A minibinder against Cryptosporidium NEP1

The starting design was an acidic minibinder of 73 residues that laid its second and third helices against ribosomal RNA small subunit methyltransferase NEP1 from Cryptosporidium. All structures and effects on binding here were computed predictions, not measurements.

Target sequence: MDSLIKRNKIRKQLSTSSKLASIRINIILIDASLFVNKNNGKKELLTEEKVLERDVRLIDTNEFRPDIIHNSLLMLLDSPLCKSGCLSDILILNLDGKLIRVSPKFRVPRSFKVFSKVFSEFLSSPNGELKLPDEENTVLISLLNSSIEEYLSNSKVVVGLSRMAKKVSLQEFCRNEIATKIRNGADSINFVIGASAINNSCGQFTSKFTHYISLSDISMPSYICCTKICSEMEELLGIY

Starting design: DDDDDDDDDDERDAIALARAAALQERYGGIDDPDEAEEFINVYALALKIAARDGDEDDEDDVAADFVLSLQYR

The predicted pose of the binder on its target:
């Protein structure tokens, strides 16, 4: 109770601009591998283990790592950045071209098994939605009809993350570049992060990026990138 | 054609919500009432899916997963 009140008070004291207090942070995960597998009549997400049982050669040309998305969503949706209301859109571009939105209200199941059950229900939905059984009919996960290119074209700040890009200090980048963009009128900051160990379609979107950066020379999982972005944006926005 | 399914689905929703709420009450752990409600709602959905598939082991797994999340601090 008291920590949320203290956080809001600190944000007011530290904000020199109402734009900083109202900025929306969006995370776009690309190259996601989210496909339904039926196992003994039950729906689940298709994994490398299940593919290896069928044909080991499929691993050489395809990736079946929905755990990358599960871990990334855990980091994003459990973050103080999300819980304070600063994450607005969490988008997933699946390898089949579908664009999926995850609501900040989605509480991510702790185990992959339960996450797999819930997410495969969404993927099998005829309406492209996963709704709560509450009176508001809250939509937790939805399929978007728009393209990722259209989404990014409507955004003034789009930060692509790739090991192929020039390394920056994320802290300095946020303090200097992001803070300046917010002061100059940006209403949203969009981060594009790869969600695959072997696929990298980030280069297909470089014309949409306002910034193309690398966080480290050292390889790291996508969920660590998510954690670093959340941490530095929390620092910038005064969220503890 | 399937108008009666709405009543059955509402009953299944209510059962799943009651199960998830009972777990949260018994094991506690999430201090923010809005966050607790959000977790209750997602796990009620997961319980409903597991119950629809008719597999008691899956229902137990969902319940166990929820209990672990309630110890999240």
């Amino acid at each position: 109770m008291d920590s949320l009140i203290k956080r809001n008070k600190i944000r007011k004291q530290l904000s020199t601009s109402s734009k900083l207090a109202s900025i929306r942070i969006n995370i776009i995960l690309i190259d996601a591998s989210l496909f339904v597998n039926k196992n003994n009549g039950k729906k689940e997400l298709l994994t490398e283990e299940k593919v290896l049982e069928r044909d080991v050669r499929l691993i050489d040309t395809n990736e079946f790592r929905p755990d990358i998305i599960h871990n990334s969503l855990l980091m994003l949706l459990d973050s103080p950045l999300c819980k304070s209301g600063c994450l607005s859109d969490i988008l997933i571009l699946n390898l089949d071209g579908k664009l999926i939105r995850v609501s900040p209200k989605f509480r991510v199941p702790r185990s992959f098994k339960v996450f797999s059950k819930v997410f495969s229900e969404f993927l099998s939905s005829p309406n492209g939605e996963l709704k709560l059984p509450d009176e508001e009919n809250t939509v937790l996960i939805s399929l978007l009809n728009s393209s990722i290119e259209e989404y990014l074209s409507n955004s003034k700040v789009v930060v692509g993350l790739s090991r192929m890009a020039k390394k920056v200090s994320l802290q300095e980048f946020c303090r200097n570049e992001i803070a300046t963009k917010i002061r100059n009128g940006a209403d949203s900051i969009n981060f594009v992060i790869g969600a695959s160990a072997i696929n990298n379609s980030c280069g297909q979107f470089t014309s949409k990026f306002t910034h193309y950066i690398s966080l480290s020379d050292i390889s790291m999982p996508s969920y660590i990138c998510c954690t670093k972005i959340c941490s530095e944006m929390e620092e910038l926005l005064g969220i503890y | 054609d399937d108008d009666d399914d709405d009543d059955d689905d509402d009953e299944r929703d209510a059962i799943a919500l009651a199960r998830a709420a009972a777990l949260q009450e018994r094991y506690g752990g999430i201090d923010d009432p809005d966050e607790a409600e959000e977790f209750i709602n997602v796990y009620a959905l997961a319980l409903k899916i597991a119950a629809r598939d008719g597999d008691e082991d899956d229902e137990d797994d969902v319940a166990a997963d929820f209990v672990l999340s309630l110890q999240y601090r």

Along the binder's second helix, Asn41, Val42, Tyr43 and Leu45 covered a largely nonpolar target patch of Phe106, Pro109, Leu130 and Leu132. On its third helix, Asp58 and Asp61 paired with target lysines, while Asp65 hydrogen-bonded to the backbone of target Arg110 and Ser111. Each mutant was made from and compared with the template, the best design up to that point.

The first mutant changed binder Glu35 to Lys, Arg52 to Glu and Asp61 to Pro. The old residues had formed salt bridges with target Lys83, Glu121 and Lys113, respectively. It scored far below the template. No reliable pose emerged, so contacts could not explain the result, though proline may have disrupted the third helix and both charge reversals risked repulsion.

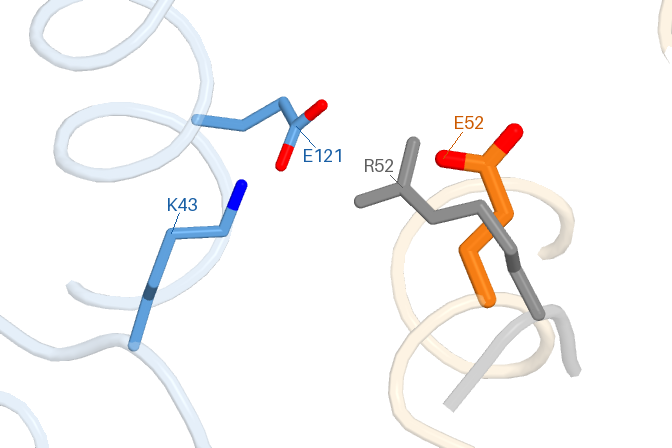
Binder Arg52 to Glu near target Lys43 and Glu121, with the old side chain gray, the new one orange and target residues blue. These views use one predicted model apiece and draw its polar contacts as dashes; only those that persist from model to model count as bonds in the text.

Binder Val42, which rested against target Phe106, Arg107 and Pro109, was changed to Phe. This was predicted to boost binding, and the mutant became the template. The ring kept those neighbors and also reached target Leu132 and Leu140, probably filling a hydrophobic hollow too large for valine. Elsewhere, binder Asp53 gained a salt bridge to target Lys117, while binder Glu35 lost its bridge to Lys83.

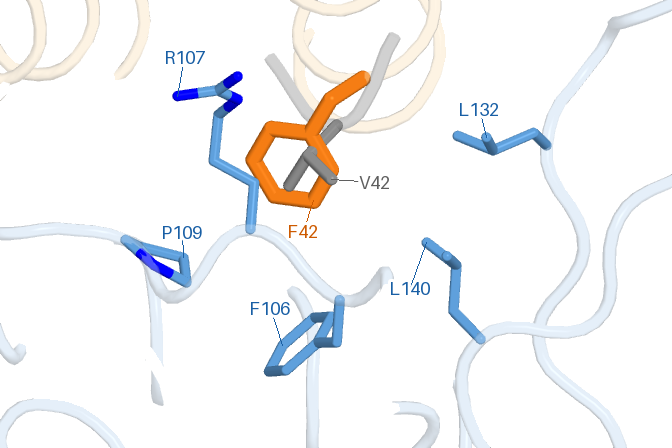
Binder Val42 to Phe among target Phe106, Arg107, Pro109, Leu132 and Leu140.

Next came binder Ser69 to Tyr, where the serine had lain against target Arg110. The mutant ranked lower. Tyrosine hydrogen-bonded to Arg110 and reached target Arg107, but binder Phe42 lost target Leu132 and binder Tyr72 lost Arg110. The added bulk seemed to disturb more useful contacts than it supplied.

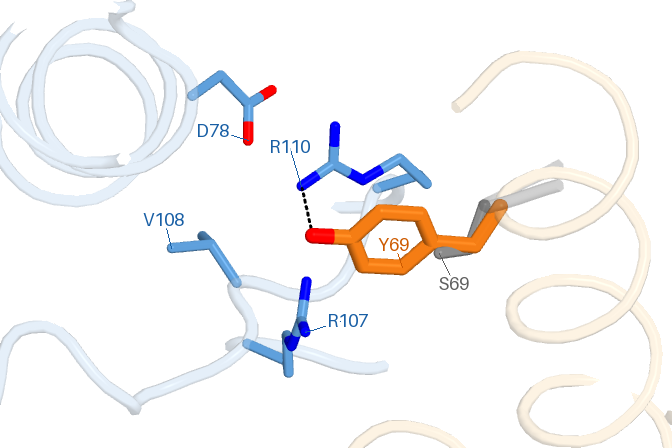
Binder Ser69 to Tyr with target Asp78, Arg107, Val108 and Arg110.

Binder Glu38 to Leu, Phe42 to Glu and Leu68 to Arg were made together. Glu38 had grazed target Arg107, Phe42 had occupied the hollow, and Leu68 had touched target Arg110. The combination scored below the template. Leu38 met target Lys105, Arg68 stayed on Arg110, and Glu42 hydrogen-bonded to the Arg107 backbone but lost target Pro109. A charge in the nonpolar hollow was a likely cost, although it was not tested alone.

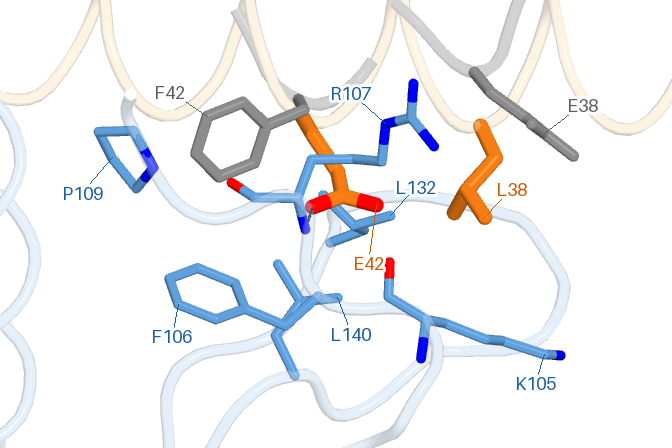
Binder Phe42 to Glu and Glu38 to Leu with target Lys105, Phe106, Arg107, Pro109, Leu132 and Leu140.

Another mutant combined binder Asp7 to Leu, Asp60 to Glu and Tyr72 to Asp. Only the tyrosine had held a steady contact, against target Arg110. The mutant ranked higher, and all three changes passed into the template. Asp72 stayed against Arg110 and added a salt bridge, while Leu7 and Glu60 found no lasting partner. The new charge pair was the most plausible cause, but the changes were not separated.

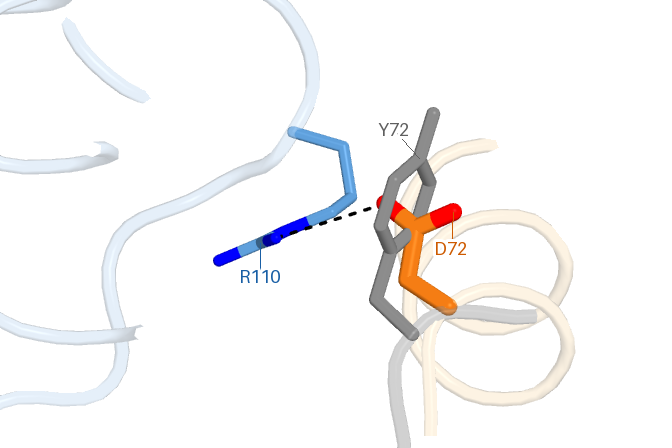
Binder Tyr72 to Asp beside target Arg110.

Binder Ser69, still against target Arg110, was then changed to Trp. The change was predicted to diminish binding. Tryptophan touched target Arg107 as well as Arg110, and binder Phe39 lost its hold on Arg107. As with tyrosine, a large ring here appeared to crowd out existing contacts.

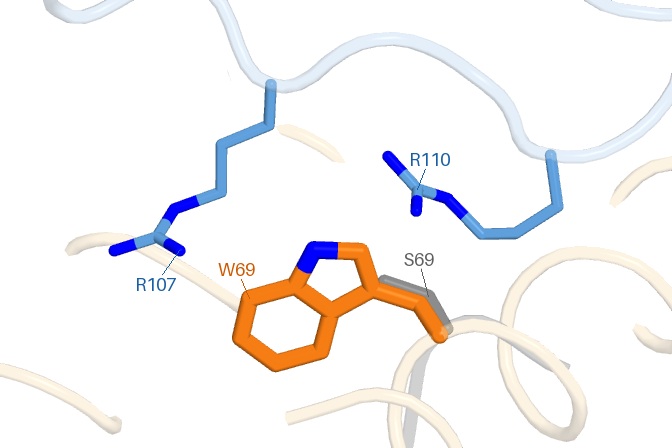
Binder Ser69 to Trp with target Arg107 and Arg110.

Asp32 to Glu altered a binder loop residue that had no lasting contact with the target. It ranked about level with the template and was not kept. Glutamate found no steady partner either, so lengthening the side chain presumably mattered little.

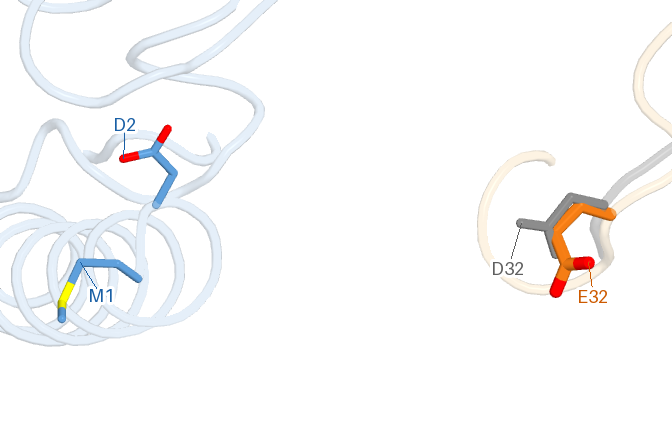
Binder Asp32 to Glu with target Met1 and Asp2.

At the binder's N-terminus, Asp1 to Ser, Asp2 to Ala and Asp6 to Ala replaced residues that had not engaged the target. Predicted binding was essentially unchanged, and the template stayed. The replacements were just as unengaged, suggesting that these charges in the tail contributed little.

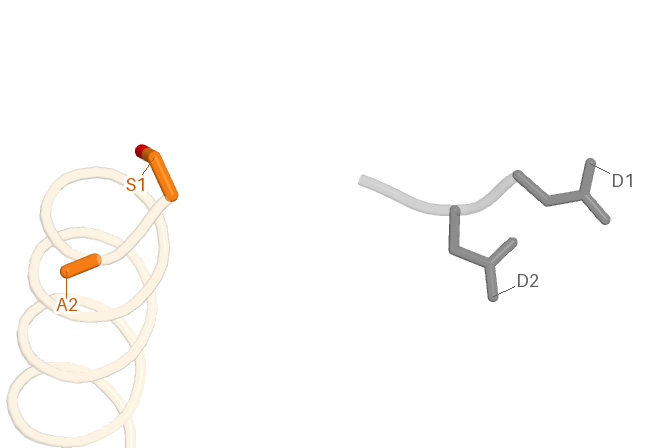
Binder Asp1 to Ser and Asp2 to Ala, with the old binder laid onto the new pose and no target residue near enough to draw.

Binder Phe39 to Tyr, Asn41 to Val and Asp61 to Leu followed. The old residues had touched target Arg107, Leu132 and Lys113, respectively, the last through a salt bridge. This mutant scored below the template. Each replacement kept its neighbor, and Arg107 gained a hydrogen bond to Tyr39 and a salt bridge to binder Glu38. Losing the charge pair with Lys113 may have outweighed these gains, though any of the three changes could have contributed.

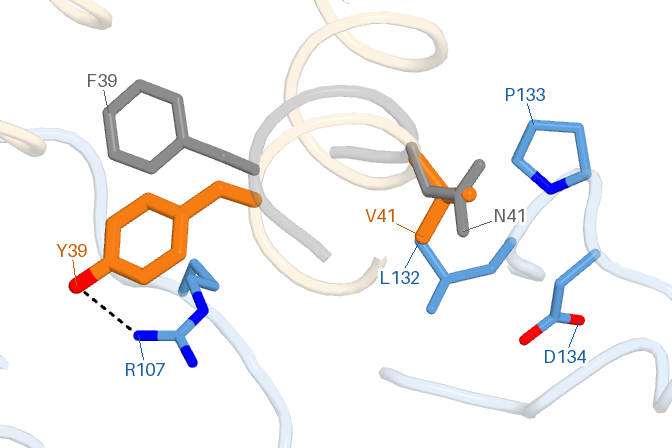
Binder Asn41 to Val and Phe39 to Tyr with target Arg107, Leu132, Pro133 and Asp134.

Binder Ala46, which only brushed target Val118, was changed to Gly. The mutant ranked far lower. Glycine made no steady contact, and binder Glu38 gained a salt bridge to target Arg107, neither of which explained so large a drop. Glycine's flexibility may have weakened the helix carrying Phe42, or the missing methyl group may have left a packing gap.

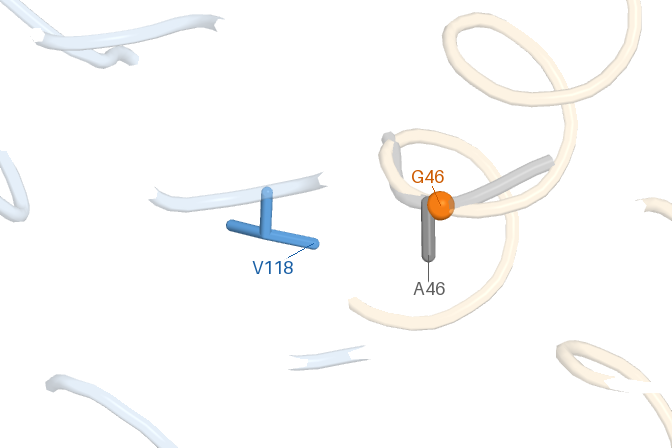
Binder Ala46 to Gly beside target Val118.

On the binder's third helix, Val67 to Gln replaced a residue with no regular target partner. The result scored on a par with the template, which was retained. Glutamine also stayed out of the interface, the likely reason it was tolerated.

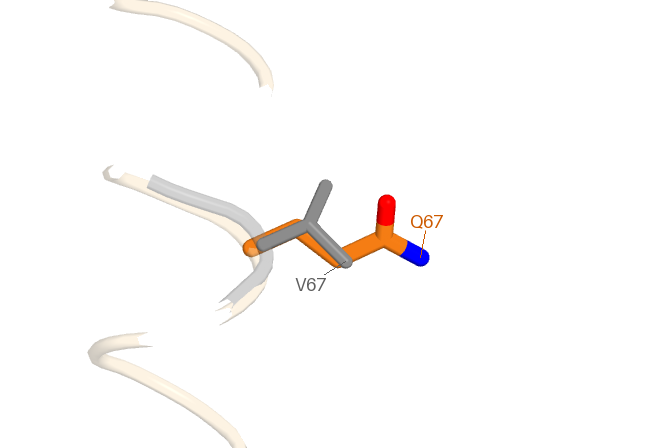
Binder Val67 to Gln, with no target residue close enough to show.

Binder Ala14 to Gln and Ala22 to Gly were combined with Arg52 to Glu. Neither alanine had engaged the target, whereas Arg52 had paired with target Glu121 while lying near the like-charged Lys43. The ranking hardly moved, and the changes were dropped. Gln14 and Gly22 made no steady contacts, and Glu52 lost the bridge and sat near Glu121. Relief of the repulsion from Lys43 may have offset that cost. This also made Arg52 to Glu an unlikely sole cause of the first mutant's fall.

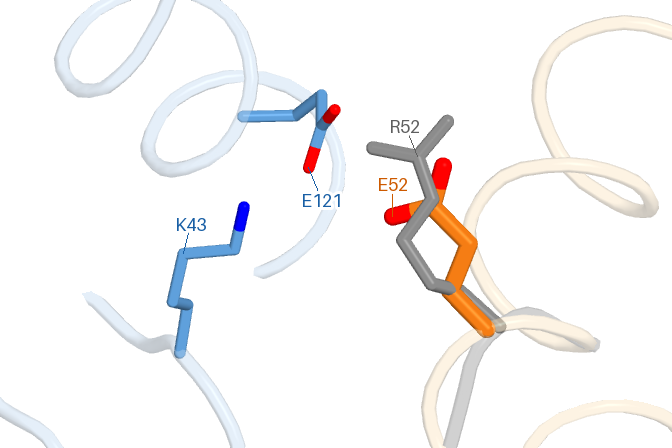
Binder Arg52 to Glu with target Lys43 and Glu121.

Binder Phe42 to Val, Glu60 to Asp and Asp72 to Tyr restored three starting residues. Phe42 had filled the hollow, Glu60 had lacked a partner, and Asp72 had paired with target Arg110. Together the reversions were predicted to diminish binding. Valine fell short of target Leu132 and Leu140, and neither Asp60 nor Tyr72 held a steady contact. This supported the earlier readings of positions 42 and 72 without dividing the effect between them.

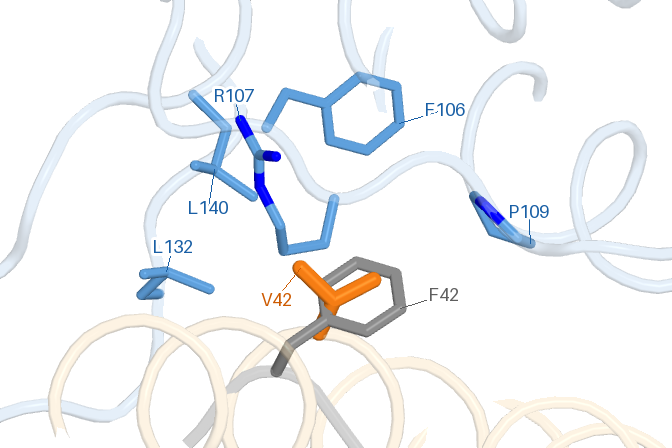
Binder Phe42 to Val among target Phe106, Arg107, Pro109, Leu132 and Leu140.

A further mutant carried binder Ala46 to Ser, Asp53 to Ile and Asp72 to Asn. Ala46 had lightly touched target Val118, Asp53 had lain against target Lys42 and paired with Lys117, and Asp72 had paired with target Arg110. It scored far below the template. Ser46 still brushed Val118 and Ile53 stayed on Lys42, but both salt bridges vanished. Asn72 only grazed Arg110, and binder Ser69 lost it. The missing charges probably mattered, and serine, a poorer helix former than alanine, may have added to the loss.

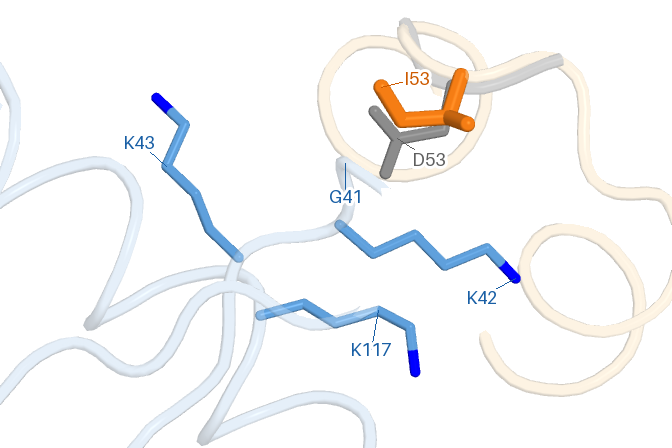
Binder Asp53 to Ile with target Gly41, Lys42, Lys43 and Lys117.

Binder Ala44 to Gly, Arg52 to Lys and Ser69 to Ala were also tried together. The old residues had, in turn, skimmed target Pro133, paired with Glu121 and touched Arg110. The mutant ranked alongside the template and was not adopted. Gly44 had no steady contact, but Lys52 kept the bridge and Ala69 stayed on Arg110. Preserving the charge at 52 and the small size at 69 probably left the interface much as it was.

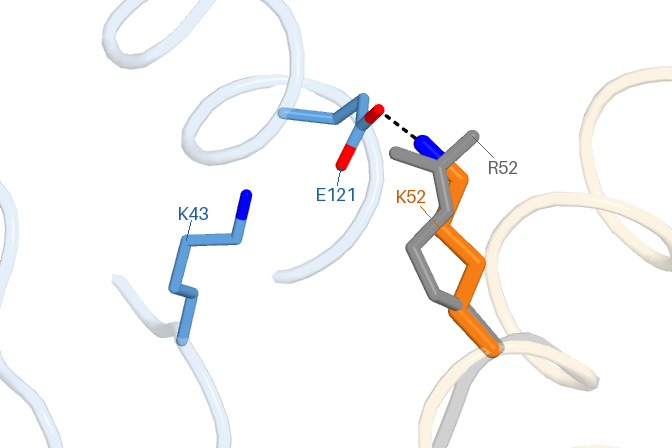
Binder Arg52 to Lys with target Lys43 and Glu121.

The best design overall was the fifth mutant, carrying Asp7 to Leu, Val42 to Phe, Asp60 to Glu and Tyr72 to Asp. It ranked far higher than the starting design, and its interface was predicted with confidence.

Final design: DDDDDDLDDDERDAIALARAAALQERYGGIDDPDEAEEFINFYALALKIAARDGDEDDEEDVAADFVLSLQDR

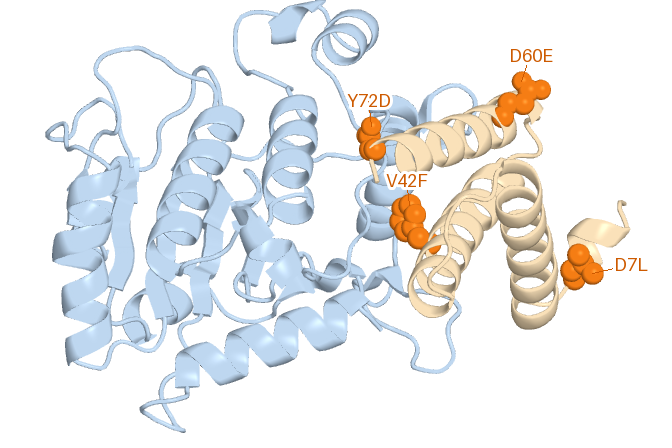
The final complex, with the target pale blue, the binder pale orange and the side chains that differ from the start as orange spheres.

Against this target, the predictions favored a hydrophobic anchor surrounded by acidic side chains. The clearest preference was for Phe at binder position 42, spanning target Phe106, Pro109, Leu132 and Leu140, with Ala46 preserved one helical turn away. Binder Asp53, Asp61 and Asp72 paired with target Lys117, Lys113 and Arg110, and designs keeping them were favored, though that evidence came from combined changes. Binder Leu45, Ile49, Asp55, Asp58 and Asp65 also carried the modelled interface but were never varied. Position 69 suited a small residue such as Ser or Ala, while position 52 appeared to accept either charge. The predictions argued against large rings at 69 and glycine at 46 and, less directly, against a charge at 42, proline in the third helix, and removing the acids that faced the target's basic residues.